# Side-chain swaps in a minibinder against pyridoxal phosphate homeostasis protein

The target is pyridoxal phosphate homeostasis protein: MTAEQQDNYEIIQREMTMAGARLIAISKTHPVEKIQAYYDLGHRDFGENRVAEFLEKQAVLPADINWHFIGHLQRNKVKELVGKIGLIHSVDSPRLLREINKQAVKADTQVEVLLQFHIAAEESKYGLTAKVAKEMLRDPELKLPGVRIKGVMGMATYTDIDEQIADEFQQLKDIFDELKSEFFADDPHFREISMGMSGDYPIALEKGSTMVRVGSLLFGNRNYG

The starting binder is: SELERGWERFAAEYARLMAQDEEGRSRAQSLYLKFALEVLERYGWAQYFAVLYRERALARRLF

Predicted starting complex, target first:
Amino acid sequence: MTAEQQDNYEIIQREMTMAGARLIAISKTHPVEKIQAYYDLGHRDFGENRVAEFLEKQAVLPADINWHFIGHLQRNKVKELVGKIGLIHSVDSPRLLREINKQAVKADTQVEVLLQFHIAAEESKYGLTAKVAKEMLRDPELKLPGVRIKGVMGMATYTDIDEQIADEFQQLKDIFDELKSEFFADDPHFREISMGMSGDYPIALEKGSTMVRVGSLLFGNRNYG
Amino acid sequence: SELERGWERFAAEYARLMAQDEEGRSRAQSLYLKFALEVLERYGWAQYFAVLYRERALARRLF
């Protein structure tokens, strides 16, 4: 870790503390030595995008790391995460949610998740709409003893138009409030809004983010071909 | 104002660093973060967000 990377970490972590939010250090593509360096500074929340990479890192890093799965999760890889991952942010369909529940029940455990919503202008095949989420949660046949839904996740459009980014984060905040009011009013665990990355996390904080996901400011650019 | 003078000093040093190589761009990123935190600590969240919206084009190019 460079002196500049450590300064960046301390600045961002100070802002998170003042906002009452959490910094998730996005470690994908980076070696375990860089993760260990932030761990030695006291950091515990790390995010990974790929199941195999996560499993390799977890096997050799301290057990008290809170691991977050941020990348797109295929249903056939869910079993590998159960009992190992701390929070899955990327639950983007009812089918995936039901698969997580099924595998968690089989393993006699509970998996914590966030529901991922599509809020950006870019076309994407990933992410729930508020309509789909509400229909799923209103279904009286839905039983999820293996899952704890802790909140929501989203990503804004890649743009330099601040008002667009702010409006999109406001949309996610509104979805969170609607779900809380209708389905989770008495659930103190439903409280997380995972939004904001290196380029837009200050706007996300203004709009009520509780978790920001920062990579390059902490680890440098990704190393891949 | 004191904030406006601070912004002017930040913008001048930012431009100097961005005209350099990749090391200059990394320093510019850290300079922006430091300036934003100083604004937050001295003036509070309202000024932090006001500076952010004024600065957004610069911030986008850093990230």

Every structure here is predicted, and every binding outcome is computed from the modelled interface rather than measured.

## Helix 2 and the far end of helix 3

Round 1 makes the swap S30H in the binder's helix 2, where serine hydrogen-bonds to the target's N8. The change is predicted to be neutral, so the starting design remains the template, the best design so far and the base for the next swap. Histidine leaves N8 to lie against target E4 and hydrogen-bond to D7, probably an even trade.

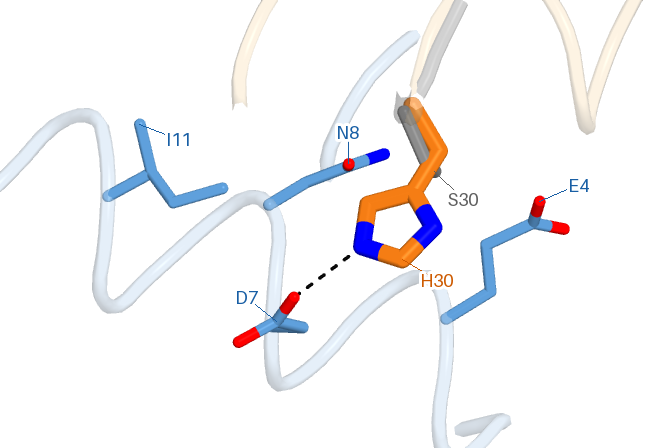
S30H, with the old side chain in gray, the new one in orange, and target E4, D7, N8 and I11 in blue. In every panel, a dashed line is a polar contact in that particular model; the text goes by what most predictions agree on, which may be fewer bonds.

Round 2 pairs S30T with R60I, replacing the serine bonded to target N8 and a helix 3 arginine resting on target D160. The pair scores above the template and is carried forward. Threonine keeps the N8 bond and adds a methyl group, while I60 finds no steady partner. Binder K34 gains a salt bridge to target D7, and binder S26 loses its bond to target E4. Helix 2 may sit better, but neither swap can be credited alone.

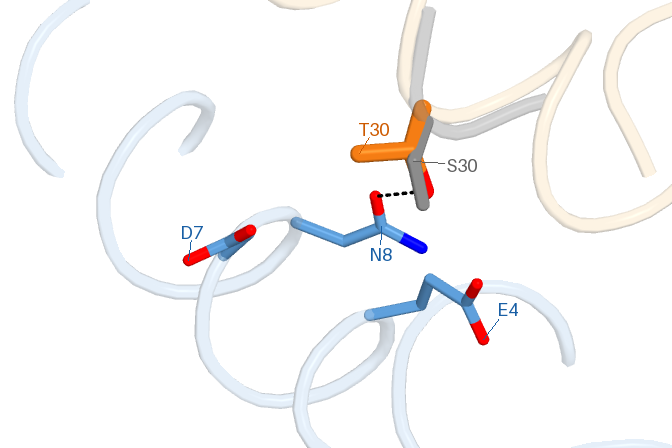
S30T beside target E4, D7 and N8.

## Helix 3 and the tail

Round 3 tries Y48N on a tyrosine that lies against target E15 and P202 and hydrogen-bonds to E15. Predicted binding is far weaker, and the template keeps Y48. The variant cannot be placed on the target with confidence. Asparagine is probably too short to replace either the ring's packing or the hydroxyl's bond.

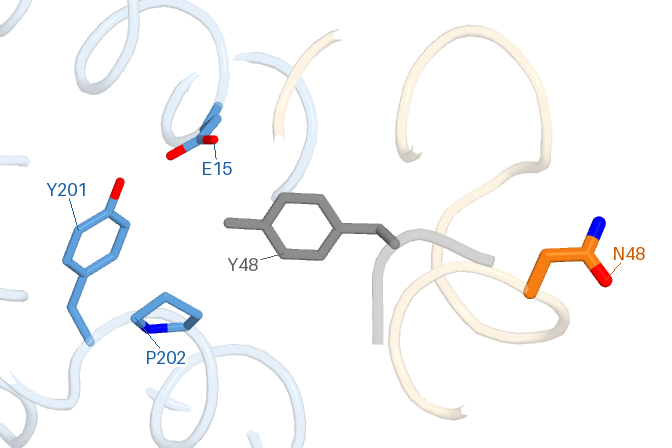
Y48N laid onto the template's pose, near target E15, Y201 and P202.

Round 4 combines W45H and Y53K. The tryptophan covers target M18, A19 and L205, while the tyrosine touches target D162 and hydrogen-bonds to E206. The predicted effect is strongly negative, and both swaps are dropped. H45 makes no lasting contact, and K53 only grazes D162. Losing nonpolar coverage and the E206 bond could both matter, in unknown shares.

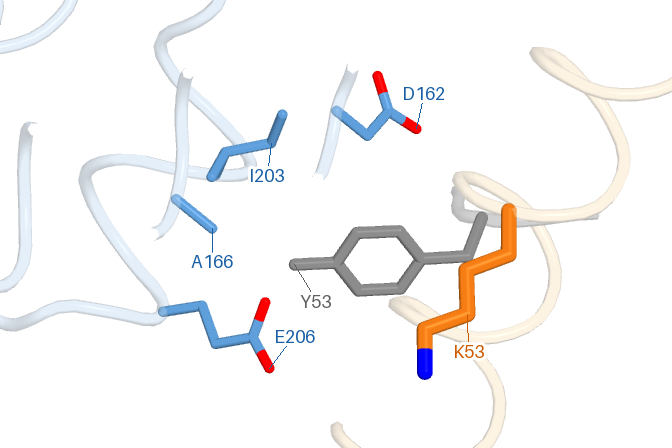
Y53K with target D162, A166, I203 and E206.

Round 5 introduces L52I where leucine meets target P202 and I203. It is predicted to be beneficial and joins the template. Isoleucine touches only P202, but binder E41, F49 and R56 gain contact with target M18, L205 and I203, respectively. Branching closer to the backbone may let the surrounding side chains settle onto the target.

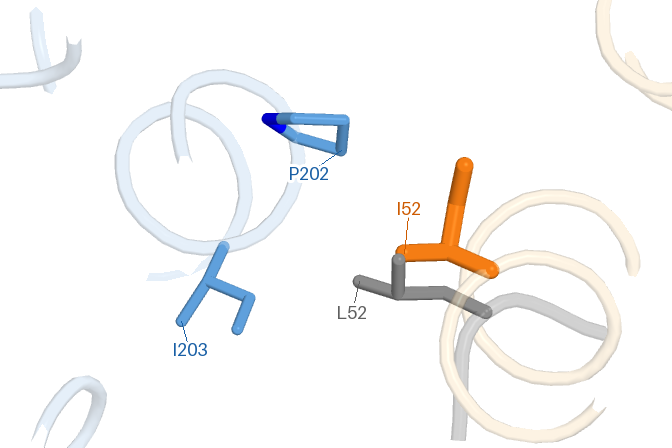
L52I next to target P202 and I203.

Round 6 applies F63R to the binder's tail, where phenylalanine has no stable target partner. Predicted binding is stronger, and the variant becomes the template. Arginine forms a salt bridge with target D160, which likely puts an idle position to use beside an acidic loop. Binder L33 also picks up target Y201.

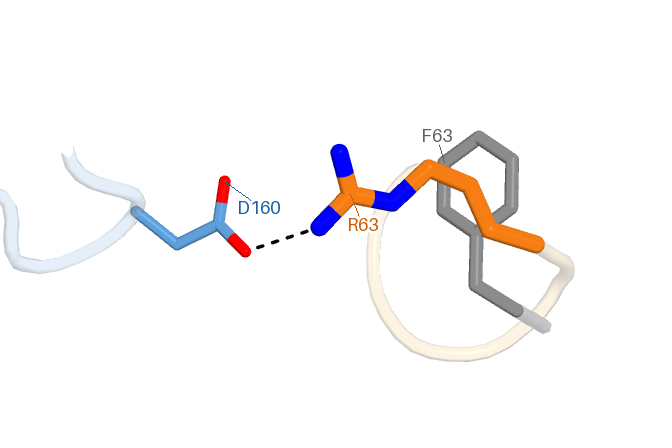
F63R and target D160.

## The middle and end of helix 2

Round 7 tests E41Q at a glutamate that forms a salt bridge with target R14 and leans on M18. The variant scores level with the template, which keeps E41. Glutamine only brushes those residues, suggesting that this charge pair adds little, as is common when water competes for the charges.

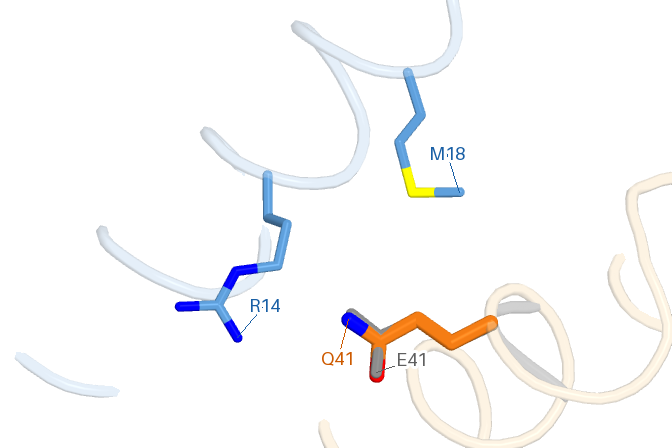
E41Q near target R14 and M18.

Round 8 brings in K34Y and L37W. The lysine skims target D7 and I11, and the leucine sits against target I11 and R14. Together they are predicted to be strongly deleterious, and neither is kept. No reliable bound arrangement emerges, so contacts cannot explain the result, though crowding around I11 by the larger rings is plausible.

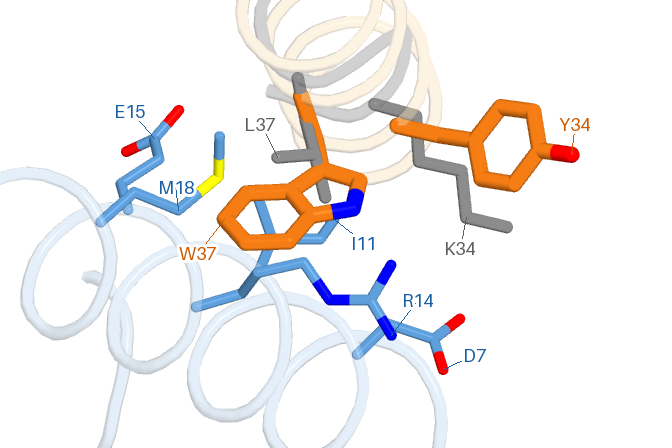
K34Y and L37W laid onto the template's pose, with target D7, I11, R14, E15 and M18.

Round 9 joins Q29E, at a glutamine touching target L217, with L40I, at a leucine spanning target E15 and M18. The variant scores far below the template and is set aside. E29 still meets L217, I40 retains only M18, and binder L33 loses target Y201. These modest changes do not clearly explain so large a drop. A charge beside nonpolar L217 or a poorer fit at position 40 could contribute.

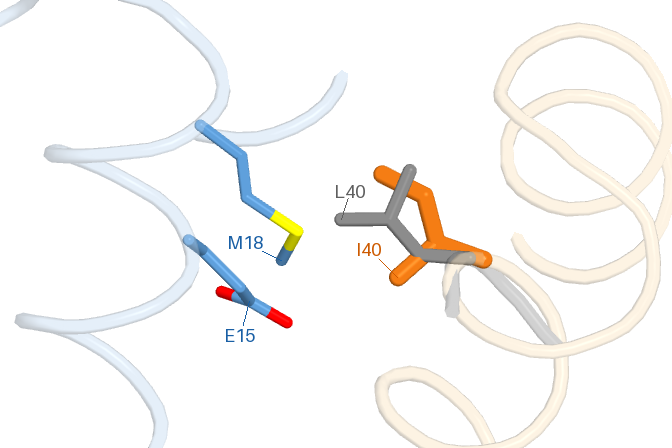
L40I alongside target E15 and M18.

Round 10 makes the single swap L37F at the leucine lying on target I11 and R14. Predicted binding is much weaker, so leucine stays. Phenylalanine keeps those partners and reaches target E15, but binder E41 loses its bridge to R14, and binder R56 lets go of target G199 and I203. The ring may wedge the binder out of position, which would also fit the result with tryptophan in round 8.

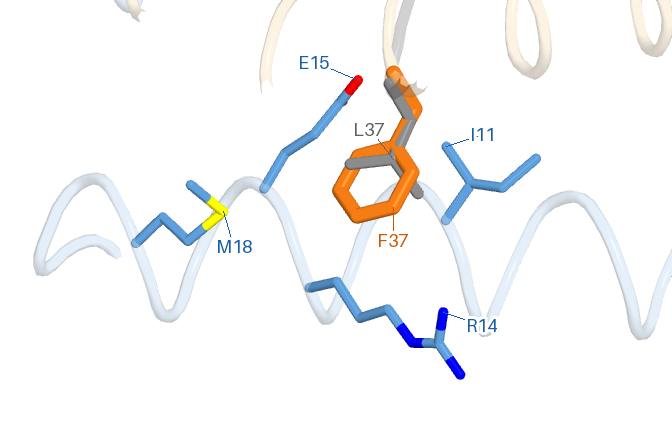
L37F among target I11, R14, E15 and M18.

## The acidic patch facing helix 3

Round 11 tries Y53R, replacing a tyrosine that contacts target D162, I203 and E206 and hydrogen-bonds to E206. The predicted effect is neutral, and the template is unchanged. Arginine gives up I203 but stays on D162 and forms salt bridges with target E163 and E206. Charge pairing appears to offset the lost ring packing.

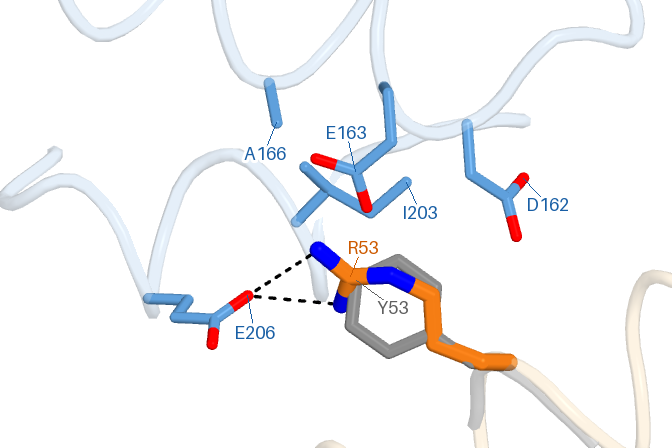
Y53R facing target D162, E163, I203 and E206.

Round 12 restores a starting residue with I60R, where isoleucine now rests on target D160. It scores about the same as the template, so I60 remains. Arginine hydrogen-bonds to the backbone of D160 and bridges to target D162, perhaps only repaying the cost of fixing a flexible, hydrated side chain. This hints that S30T drove the gain in round 2, although the template has changed since then.

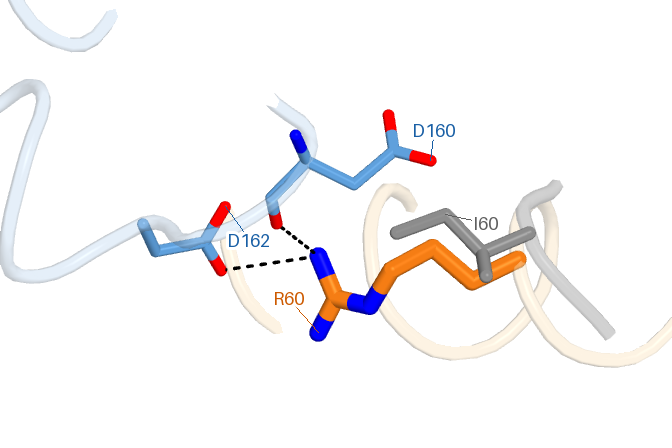
I60R with target D160 and D162.

Round 13 puts Y53H in place of the tyrosine spanning target D162, I203 and E206. Predicted binding is essentially unchanged, and the swap is not adopted. Histidine lies against D162 and I203 and hydrogen-bonds to D162 and E206. A smaller ring seems sufficient when it still offers polar contacts.

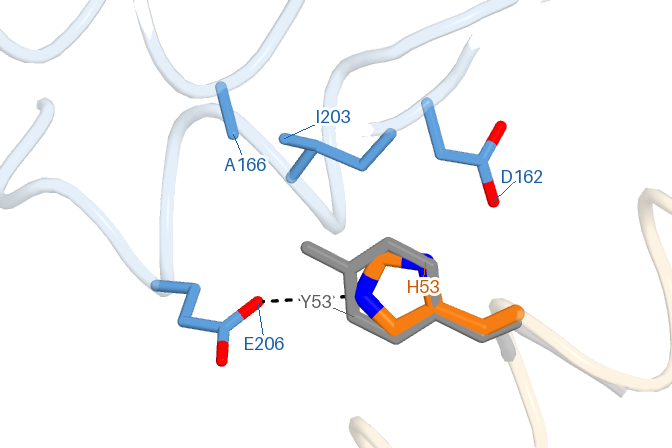
Y53H beside target D162, I203 and E206.

## Packing across helices 2 and 3

Round 14 tests L33M at a leucine nestled among target N8, I11, Y201 and L217. The predicted effect is negative, and the template retains leucine. Methionine exchanges Y201 for target I12 and holds the rest. Its flexible, unbranched chain probably fills this spot less snugly.

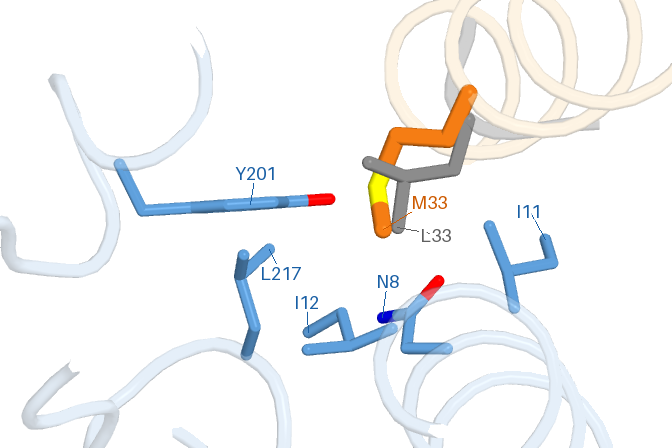
L33M amid target N8, I11, I12, Y201 and L217.

Round 15 makes Y53F, removing the hydroxyl that bonds to target E206. The variant scores below the template and is discarded. The ring still meets target D162 and I203 but no longer E206, and binder L33 slips off target Y201 and L217. Since arginine and histidine both engage E206 and are tolerated, a polar link to it likely matters more than the ring.

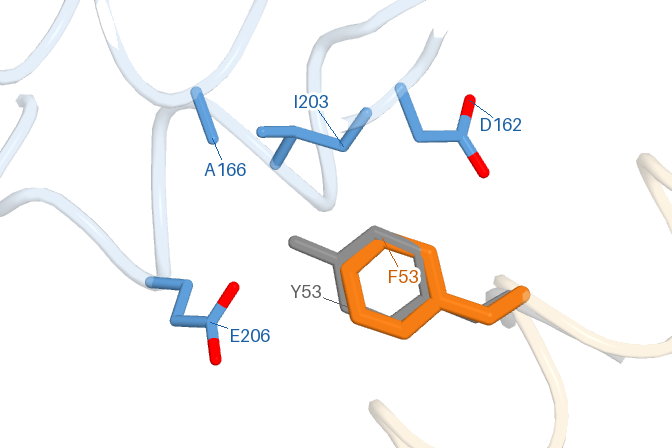
Y53F near target D162, I203 and E206.

Round 16 couples L33Y with F49K. The leucine contacts target N8, I11, Y201 and L217, and the phenylalanine covers target L205 and E206. The pair is predicted to be highly deleterious and is not kept. The binder shifts on the target, and Y33 leaves N8 and I11 to hydrogen-bond to the backbone of target S198. K49 loses L205, and binder T30 loses its bond to N8. Excess bulk at 33 may displace the helix, though lost nonpolar packing at 49 could also be responsible.

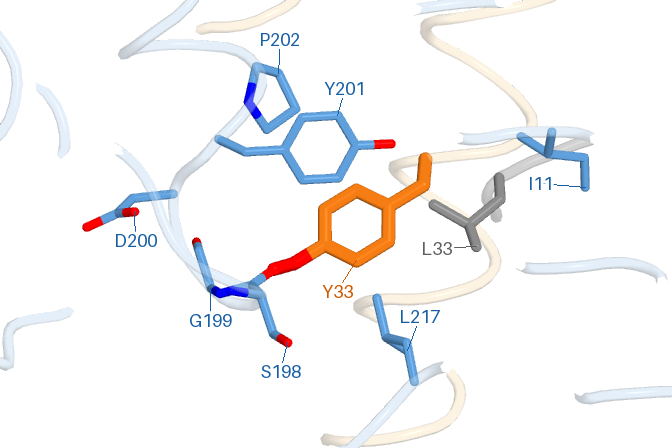
L33Y with target I11, S198, Y201, P202 and L217.

Round 17 combines K34Y and A36L, at a lysine lightly touching target D7 and I11 and an alanine just reaching target E15. Predicted binding is weaker, so the template stands. Y34 settles on D7 and I11 and hydrogen-bonds to D7, while L36 merely grazes target E15 and P202. The new contacts do not account for the decline, and neither swap is tested alone.

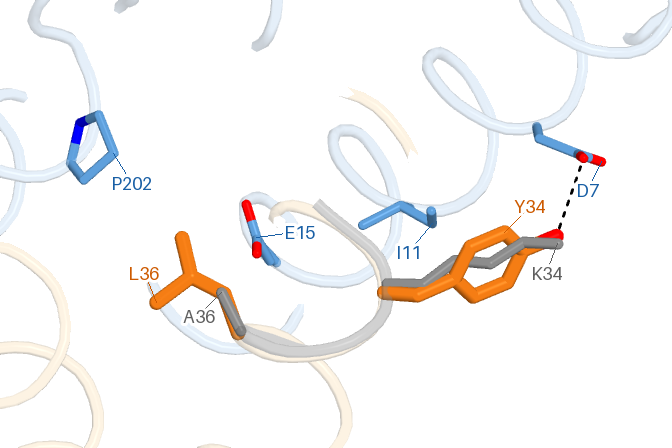
K34Y and A36L with target D7, I11, E15 and P202.

## The whole interface

The best design is the template from round 6, which carries S30T, L52I, R60I and F63R and scores far above the start, with a confidently predicted interface. Its sequence is: SELERGWERFAAEYARLMAQDEEGRSRAQTLYLKFALEVLERYGWAQYFAVIYRERALAIRLR

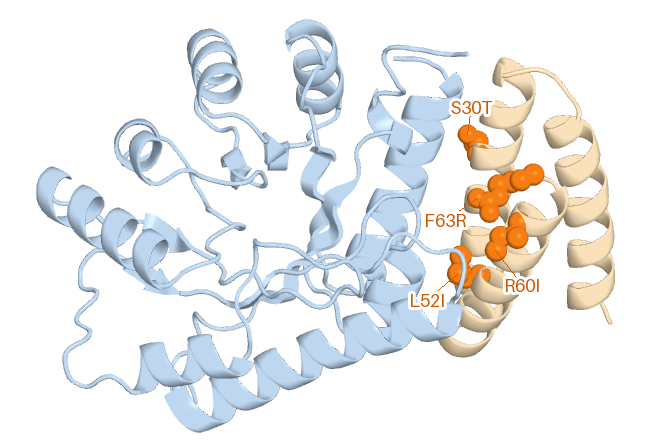
The final complex, with the target in pale blue, the binder in pale orange, and side chains that differ from the start as orange spheres.

On the binder's helix 2, the predictions favor leucines at 33 and 37, flanking target I11, and probably threonine at 30, bonded to target N8. Q29 and L40 are best retained, though they are changed only together, while the charge at 41 appears dispensable.

On helix 3, they favor tyrosine at 48 against target E15 and P202, isoleucine at 52, and a side chain at 53 that bonds to target E206, whether tyrosine, histidine or arginine. Binder W45 and F49 appear to supply nonpolar cover around target M18 and L205, on evidence from paired swaps. Arginine is favored at 63, opposite target D160, and binder R56, never varied, similarly pairs with target D162.

The predictions argue against large rings at 37, methionine at 33, a short side chain at 48, phenylalanine at 53, and enlarging 34 and 36 together. Extra contacts alone do not ensure stronger predicted binding, so a side chain is best judged by how well the rest of the interface holds around it.